Antibody substitutions against a DUF6985 domain-containing protein

The surface this antibody covers is rich in glutamates and tyrosines, and is built from helices, neighbouring loops and short pieces of strand. It belongs to a DUF6985 domain-containing protein from Bacillales, possibly a single domain of it.

Target sequence: MFGHEKLLALSIDAEFEDAQIIAYKFFFRNMNELLMNAEDEILKYYLEVIEEYRERLGEKFADKMAPVISNKEELSKLIEPKRLLFPMVFDERVRQVGLLLESTWEPEHGLAVKFEDEKIVEVGYQDIVL

Starting antibody Fv: VH: DVQLVESGGGLVQPGGSRKLSCAASGFTFRLYSMHWVRQAPEKGLEWVAYIGISEALKYYADTVKGRFTISRDNPKNTLFLQMTSLRSEDTAMYYCARDTSRELGHPGALLVWGAGTTVTVSS VL: DIQLTQSPASLAVSLGQRVTISCRASESLLGLRYIYLQWYQQKPGQPPKLLIYAASKLASGVPARFSGSGSGTDFSLNIHPVEEDDIAMYFCQQSRKNPSTFGGGTKLEIK

This is the structural model for those sequences.
């Protein structure tokens, strides 16, 4: 994932409950595939938001912070995975995982990928998983 | 309570210089992008400058570009606007304002404002 | 730069009436997940106060008689019912592109 191996911090929301243990086990069983899927969805997200960010960043900063790219290899230079979050869930039948990242184009809000039952349901600011 | 207090205004001659300060309190200053906005007497609002949480990320209105410099001192919770080559059209009330992107998730809205400091450029 | 044109420049209404203030942008203010249009109130001798962000979202502590609407390039601020405390200048602001810009303002008076 992301062109190289990376150490991720683990975070558990409140007390570690049975639902979070199950989410942890299922995620780690499939981690390589789930992280590859995350790269694909982050690229899709970036391509959707890049014009908006470039217009706001302006001529001076757009190429540095939000460059035009076309592939995951180029994307890997713009993001840095930092943390896996196993939040406490309202519905215990739903396994939630949050992947928290830093990004070059959005230093203030960061980047996150939200998983439910090992499927990506949202990519956006870090607050989608917090 | 959250507060922004501007200072450093006053009377200055055309071509002169002045440095405005904005003292922040009641919040973690280094985590917020900051703005300067000005208002000429009996006129509308004009955005002047922006500085990001990364101090390298700075933007200026075309009317002040090359003459004004925005900066911040995070340990001292202070925002600055260095003004040079001042002109009569720079006469205004200068407000500092906190960007709401952190608390509202939407960049560029200005929730917290100071009371302003007046700069008068007159010969 | 994105120009914002407000109308009317001023108006006077009776207490309890509805006021609609228009803001038109020279370019779309739509983003993927956000509308980059804000409204501010400014009373004499005071700094501006945020009323509405993201075109329609009420800032904390703002009375529900204020509302915002619109999309793309055409936006409105509505005040109903108008109260004496609403005597002020009103400004729209875009944050879609740098430099951020404000409308020319609308002065609201009570008859």
């Amino acid at each position: 994932m992301f062109g190289h191996e990376k150490l991720l911090a683990l975070s558990i929301d409140a007390e570690f409950e049975d639902a979070q243990i199950i989410a942890y086990k299922f995620f780690f069983r499939n981690m390589n595939e789930l992280l590859m899927n995350a790269e694909d969805e982050i690229l899709k997200y970036y391509l959707e938001v890049i014009e908006e960010y470039r217009e706001r960043l302006g001529e001076k900063f757009a190429d540095k912070m939000a460059p035009v790219i076309s592939n995951k290899e180029e994307l890997s230079k713009l993001i840095e995975p930092k943390r896996l979050l196993f939040p406490m869930v309202f519905d215990e039948r739903v396994r939630q995982v949050g992947l928290l990242l830093e990004s070059t184009w959005e230093p203030e809000h960061g980047l996150a990928v939200k998983f439910e039952d090992e499927k990506i349901v949202e990519v956006g600011y870090q607050d989608i998983v917090l | 309570d959250v507060q922004l207090v501007e200072s450093g205004g006053g009377l200055v001659q055309p071509g002169g210089s002045r440095k405005l300060s904005c003292a922040a309190s009641g919040f973690t200053f280094r985590l917020y992008s900051m703005h300067w906005v000005r208002q000429a007497p009996e006129k509308g609002l004009e955005w002047v400058a922006y500085i990001g949480i990364s101090e390298a990320l700075k933007y200026y209105a075309d009317t002040v570009k090359g003459r004004f410099t925005i900066s911040r001192d995070n340990p001292k919770n202070t925002l600055f606007l260095q003004m040079t080559s001042l002109r009569s059209e720079d006469t205004a009330m200068y407000y500092c304002a906190r960007d709401t992107s952190r608390e509202l998730g939407h960049p560029g809205a200005l929730l917290v404002w100071g009371a302003g400091t007046t700069v008068t450029v007159s010969s | 730069d994105i120009q914002l044109t407000q109308s009317p420049a001023s108006l006077a209404v009776s207490l309890g009436q509805r006021v609609t203030i228009s803001c038109r942008a020279s370019e779309s203010l739509l983003g993927l997940r956000y509308i980059y249009l804000q409204w501010y109130q400014q009373k004499p001798g005071q700094p501006p106060k945020l009323l509405i962000y993201a075109a329609s979202k009420l800032a904390s502590g703002v009375p529900a008689r204020f509302s915002g609407s619109g999309s793309g390039t055409d936006f409105s601020l509505n005040i109903h019912p108008v109260e004496e405390d609403d005597i002020a200048m009103y400004f729209c602001q875009q944050s879609r592109k740098n430099p951020s810009t404000f409308g020319g303002g609308t002065k609201l008076e009570i008859k």

Structures and binding effects alike come from computer modelling, not measurement. Numbering is sequential along each chain, and antibody residues are marked heavy or light. Each candidate is built on, and compared with, the best design so far, called the reference.

Candidate 1. Glutamine goes in place of light Asn98, a CDR-L3 residue that hydrogen-bonds to the backbone of target Arg56. Predicted binding is weaker, and the starting design remains the reference. The model finds no reliable arrangement for the complex. Glutamine offers the same amide one carbon further out, so this bond may depend on reach.

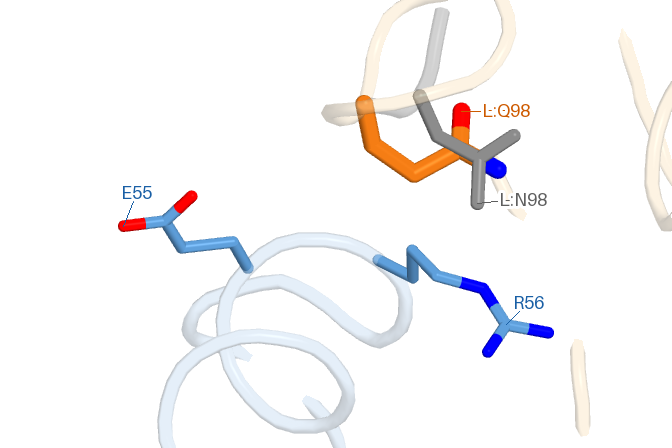
Glutamine in place of light Asn98 near target Glu55 and Arg56, with the old side chain gray, the new one orange and the target blue. These views use one predicted model apiece and draw its polar contacts as dashes; the text follows the consensus of the predictions, so the two can differ.

Candidate 2. Glycine replaces heavy Ser101 in CDR-H3, which rests against target His109 and hydrogen-bonds to it through its own backbone. Predicted binding is improved, and this becomes the reference. The backbone bond survives, while neighbouring heavy Arg102 gains a salt bridge to target Glu102 and a hydrogen bond to the backbone of target Pro107. Heavy Ser33 adds a backbone bond to target Glu108. Removing the side chain probably lets the loop settle more closely.

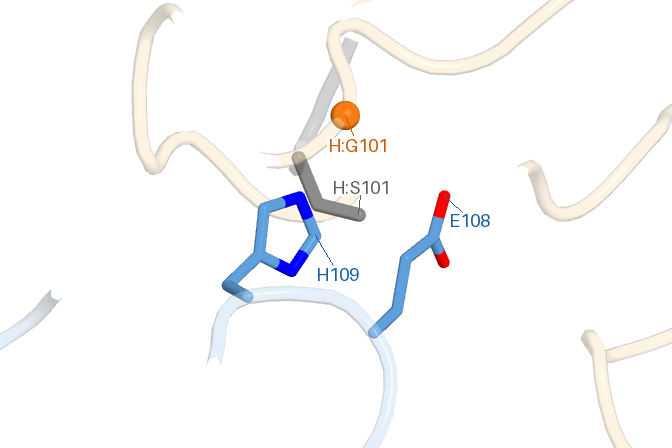
Glycine in place of heavy Ser101 beside target Glu108 and His109, with the old binder overlaid on the new pose.

Candidate 3. This candidate has leucine in place of heavy Tyr59 and lysine in place of light Arg33. The CDR-H2 tyrosine contacts target Leu57 and Phe61 and hydrogen-bonds to the former's backbone. The CDR-L1 arginine lies against target Tyr45, pairs with Glu48 and bonds to the Val123 backbone. Predicted binding is essentially unchanged, so neither substitution is kept. Leucine retains only Phe61, lysine makes no lasting contact, and heavy Arg102 loses its salt bridge and two backbone bonds. Gains by heavy Leu57, light Arg96 and light Asn98 may compensate.

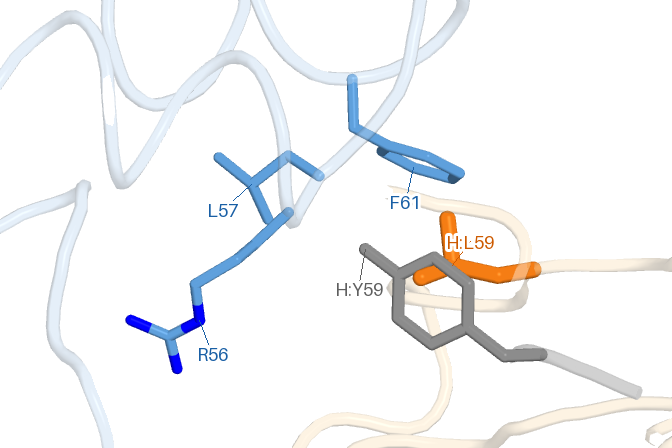
Leucine in place of heavy Tyr59, with target Arg56, Leu57 and Phe61.

Candidate 4. Isoleucine stands in place of heavy Leu104, a CDR-H3 residue that only grazes target Asp127. The change makes no real difference to predicted binding, and the reference stays. Isoleucine is just as peripheral, which probably explains why the branching matters little.

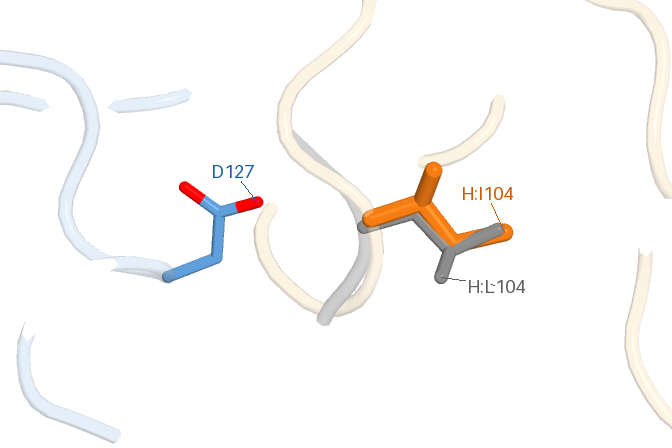
Isoleucine in place of heavy Leu104, near target Asp127.

Candidate 5. Asparagine takes the place of heavy Gly101, whose backbone bonds to target His109. Predicted binding is much weaker, and glycine is retained. No dependable model of the complex emerges. Glycine, serine and asparagine fare progressively worse as size increases, suggesting that there is little room here.

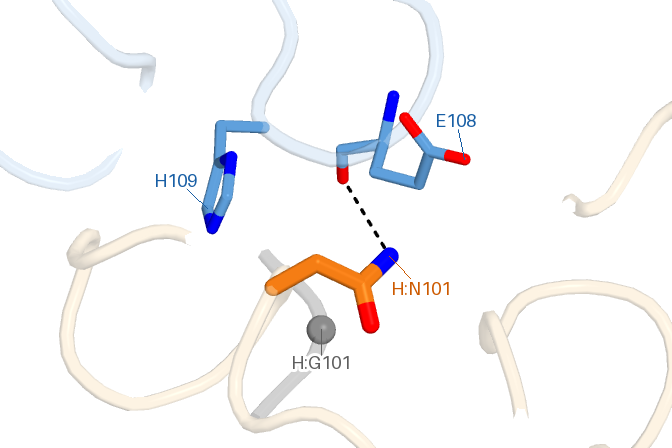
Asparagine in place of heavy Gly101, beside target Glu108 and His109.

Candidate 6. Proline goes in place of light Arg33, the residue contacting target Tyr45, Glu48 and Val123. This is predicted to impair binding severely and is discarded. The model cannot place the antibody with confidence. Since candidate 3 tolerates losing these contacts, the likelier cause is proline itself, whose ring restricts the backbone and may distort CDR-L1.

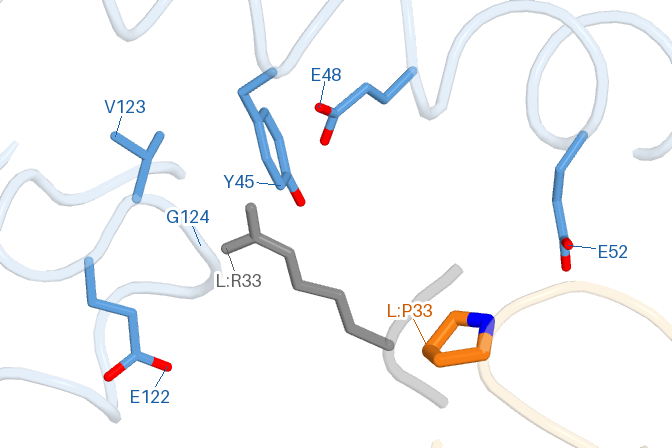
Proline in place of light Arg33, with target residues including Tyr45, Glu48 and Val123.

Candidate 7. Proline in place of heavy Arg102 is combined with serine in place of light Gly31. The arginine forms a salt bridge with target Glu102, bonds to the backbone of target Pro107 and Glu108, and lies against Glu108, His109 and Gln126. The CDR-L1 glycine just brushes target Glu52. Predicted binding is greatly reduced, and both are dropped. The bound arrangement is uncertain. Proline cannot supply arginine's charge or hydrogen-bond donors, but the serine could also be responsible.

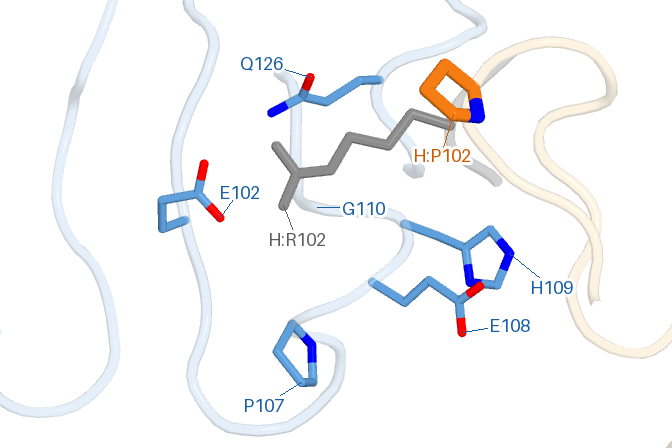
Proline in place of heavy Arg102, overlaid on the earlier pose, with target residues including Glu102, Pro107, Glu108 and His109.

Candidate 8. Tyrosine alone goes in place of light Gly31, at the fringe of target Glu52. Predicted binding is far weaker, so the reference stands. Again there is no trustworthy placement. A large ring may crowd the target helix, or the loop may need a backbone shape that glycine adopts most easily.

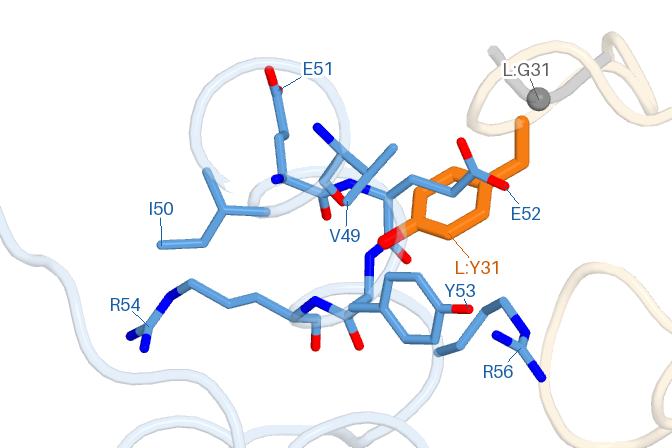
Tyrosine in place of light Gly31, overlaid on the earlier pose, with target residues including Val49, Glu52 and Arg56.

Candidate 9. Serine replaces heavy Asp99 in CDR-H3. The aspartate hydrogen-bonds to target His109 and sits against Glu108, which shares its negative charge. Predicted binding is much stronger, making this the new reference. Serine hydrogen-bonds to Glu108, although the bond to His109 goes and heavy Arg102 no longer leans on Glu108. The likely benefit is that a neutral hydrogen-bond donor replaces a repelling charge.

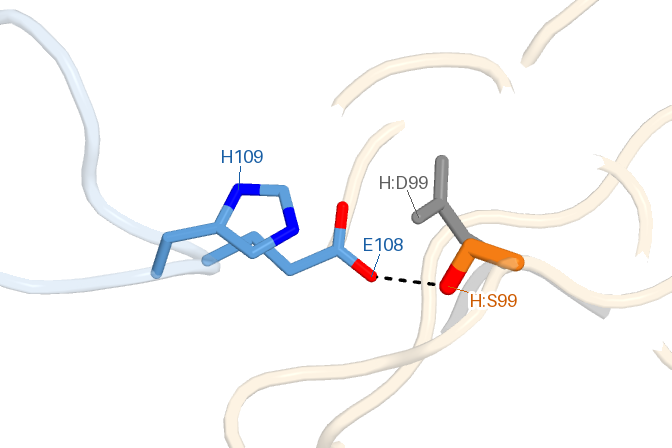
Serine in place of heavy Asp99, with target Glu108 and His109.

Candidate 10. Arginine goes in place of heavy Tyr32, a CDR-H1 residue in marginal contact with target Glu108. The substitution is predicted to impair binding and is not kept. Arginine stays marginal and forms no salt bridge. Heavy Thr100 gains a bond to target His109 and heavy Gly105 one to Asp127, but heavy Gly101 loses its bond to His109. CDR-H3 may be shifting unfavorably, though the contacts do not settle the cause.

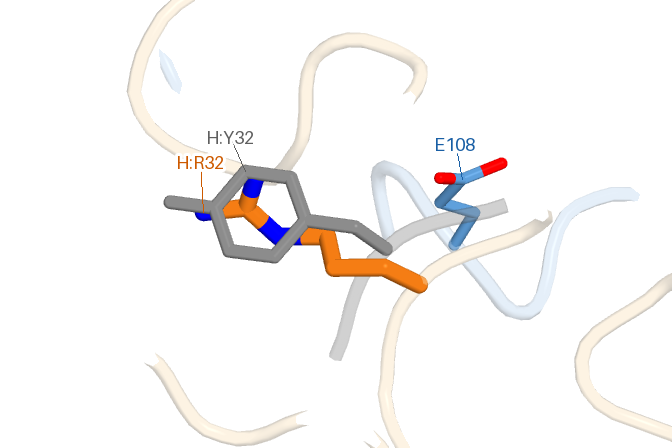
Arginine in place of heavy Tyr32, near target Glu108.

Candidate 11. Isoleucine in place of heavy Leu104, at the edge of target Asp127, now comes with lysine in place of light Leu32. That CDR-L1 leucine contacts target Glu48 and Val49 and bonds through its backbone to Glu52. Predicted binding is stronger, and both substitutions enter the reference. Lysine contacts only Glu48, without a salt bridge, and isoleucine skims His109 and Asp127. Heavy Gly105 gains a backbone bond to Asp127, while other packing contacts come and go. Positive charge plausibly suits this acidic helix, and isoleucine did little in candidate 4. That test used an earlier reference, however, so lysine cannot take sole credit.

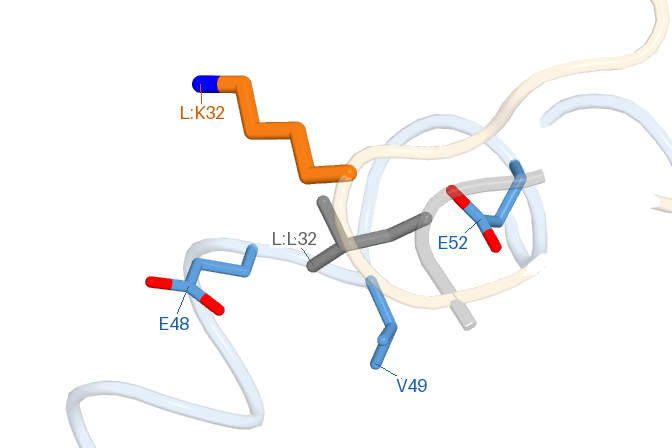
Lysine in place of light Leu32, with target Glu48, Val49 and Glu52.

Candidate 12. Aspartate takes the place of heavy Ser54, a CDR-H2 residue with no persistent target contact. Predicted binding is about the same, and serine stays. Light Arg33 packs less against target Glu48, but the aspartate touches nothing steadily and is probably too distant for its charge to matter.

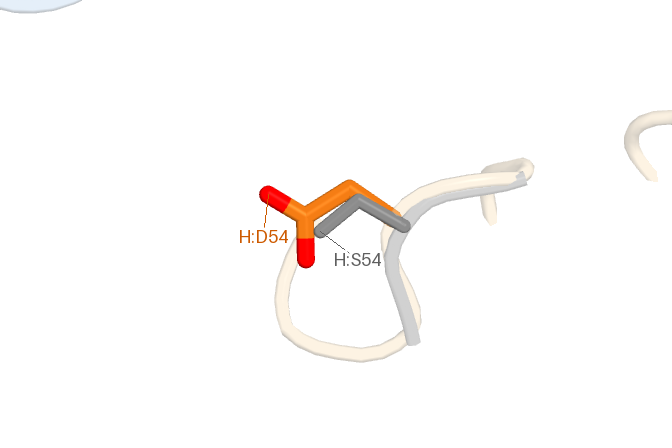
Aspartate in place of heavy Ser54, with no target residue near enough to draw.

Candidate 13. Histidine goes in place of light Tyr34 in CDR-L1, which hydrogen-bonds to target Tyr45 and nestles against Tyr45, Val49 and Tyr125. Predicted binding hardly moves, and the reference is retained. The smaller ring contacts only Tyr125, now with a hydrogen bond. New contacts from heavy Pro107 and light Ser95 to target Arg56 may offset the packing lost here and elsewhere.

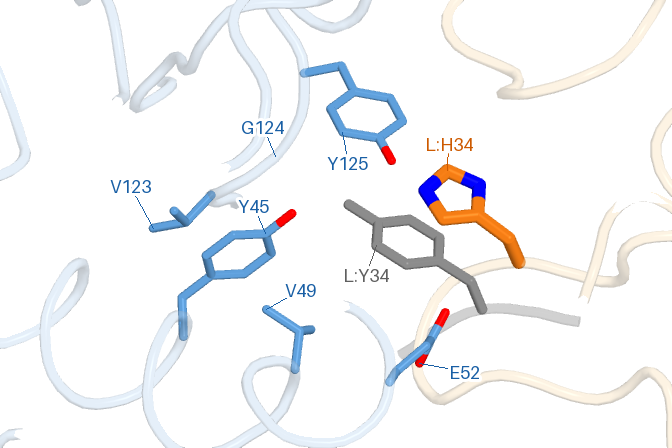
Histidine in place of light Tyr34, with target residues including Tyr45, Val49 and Tyr125.

Candidate 14. Methionine stands in place of both heavy Leu57 and heavy Leu110. The first, in CDR-H2, contacts target Leu57, Phe61 and Met65, while the second, in CDR-H3, has no stable contact. Predicted binding is effectively unchanged, and neither is adopted. Heavy Met57 keeps Phe61 and Met65, and heavy Met110 stays clear of the target. This hydrophobic patch seems to accept either greasy side chain.

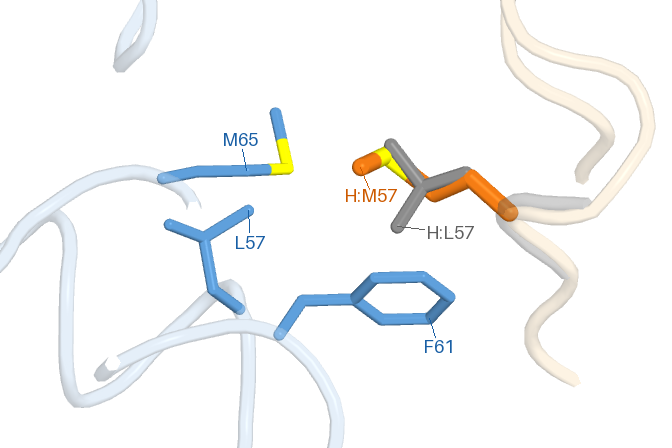
Methionine in place of heavy Leu57, with target Leu57, Phe61 and Met65.

The best design overall is candidate 11, carrying heavy Ser99, Gly101 and Ile104 and light Lys32. Its modelled interface is confident, and its predicted binding is far stronger than the starting design's.

Final antibody Fv: VH: DVQLVESGGGLVQPGGSRKLSCAASGFTFRLYSMHWVRQAPEKGLEWVAYIGISEALKYYADTVKGRFTISRDNPKNTLFLQMTSLRSEDTAMYYCARSTGREIGHPGALLVWGAGTTVTVSS VL: DIQLTQSPASLAVSLGQRVTISCRASESLLGKRYIYLQWYQQKPGQPPKLLIYAASKLASGVPARFSGSGSGTDFSLNIHPVEEDDIAMYFCQQSRKNPSTFGGGTKLEIK

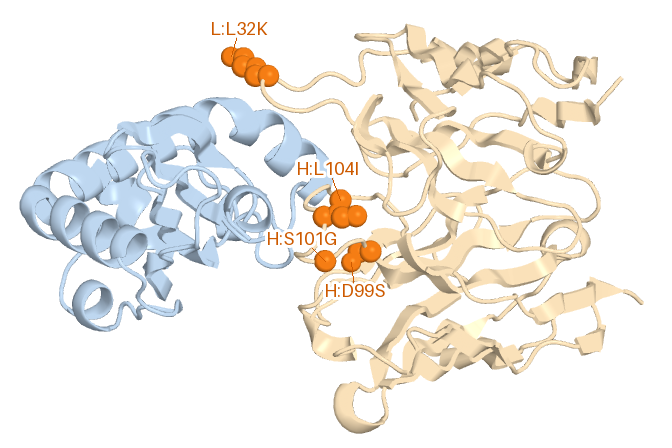
The whole final complex, with the target pale blue, the antibody pale orange and the side chains that differ from the start as orange spheres.

At the target loop bearing Glu108 and His109, the predictions favor small neutral hydrogen-bond donors at heavy 33 and 99, glycine at heavy 101, and arginine at heavy 102 reaching to target Glu102. Along the acidic helical face, the favored design has basic residues at light 32, 33 and 96, tyrosines at light 34 and 36, and the short amide of light Asn98 at the backbone of target Arg56. Hydrophobic side chains at heavy 57 and 59 cover target Leu57, Phe61 and Met65. These two positions and light 34 appear to allow some variation.

The predictions argue against negative charge beside target Glu108, bulk at heavy 101 or light 31, arginine at heavy 32, a longer amide at light 98, and proline at light 33 or, less certainly, heavy 102.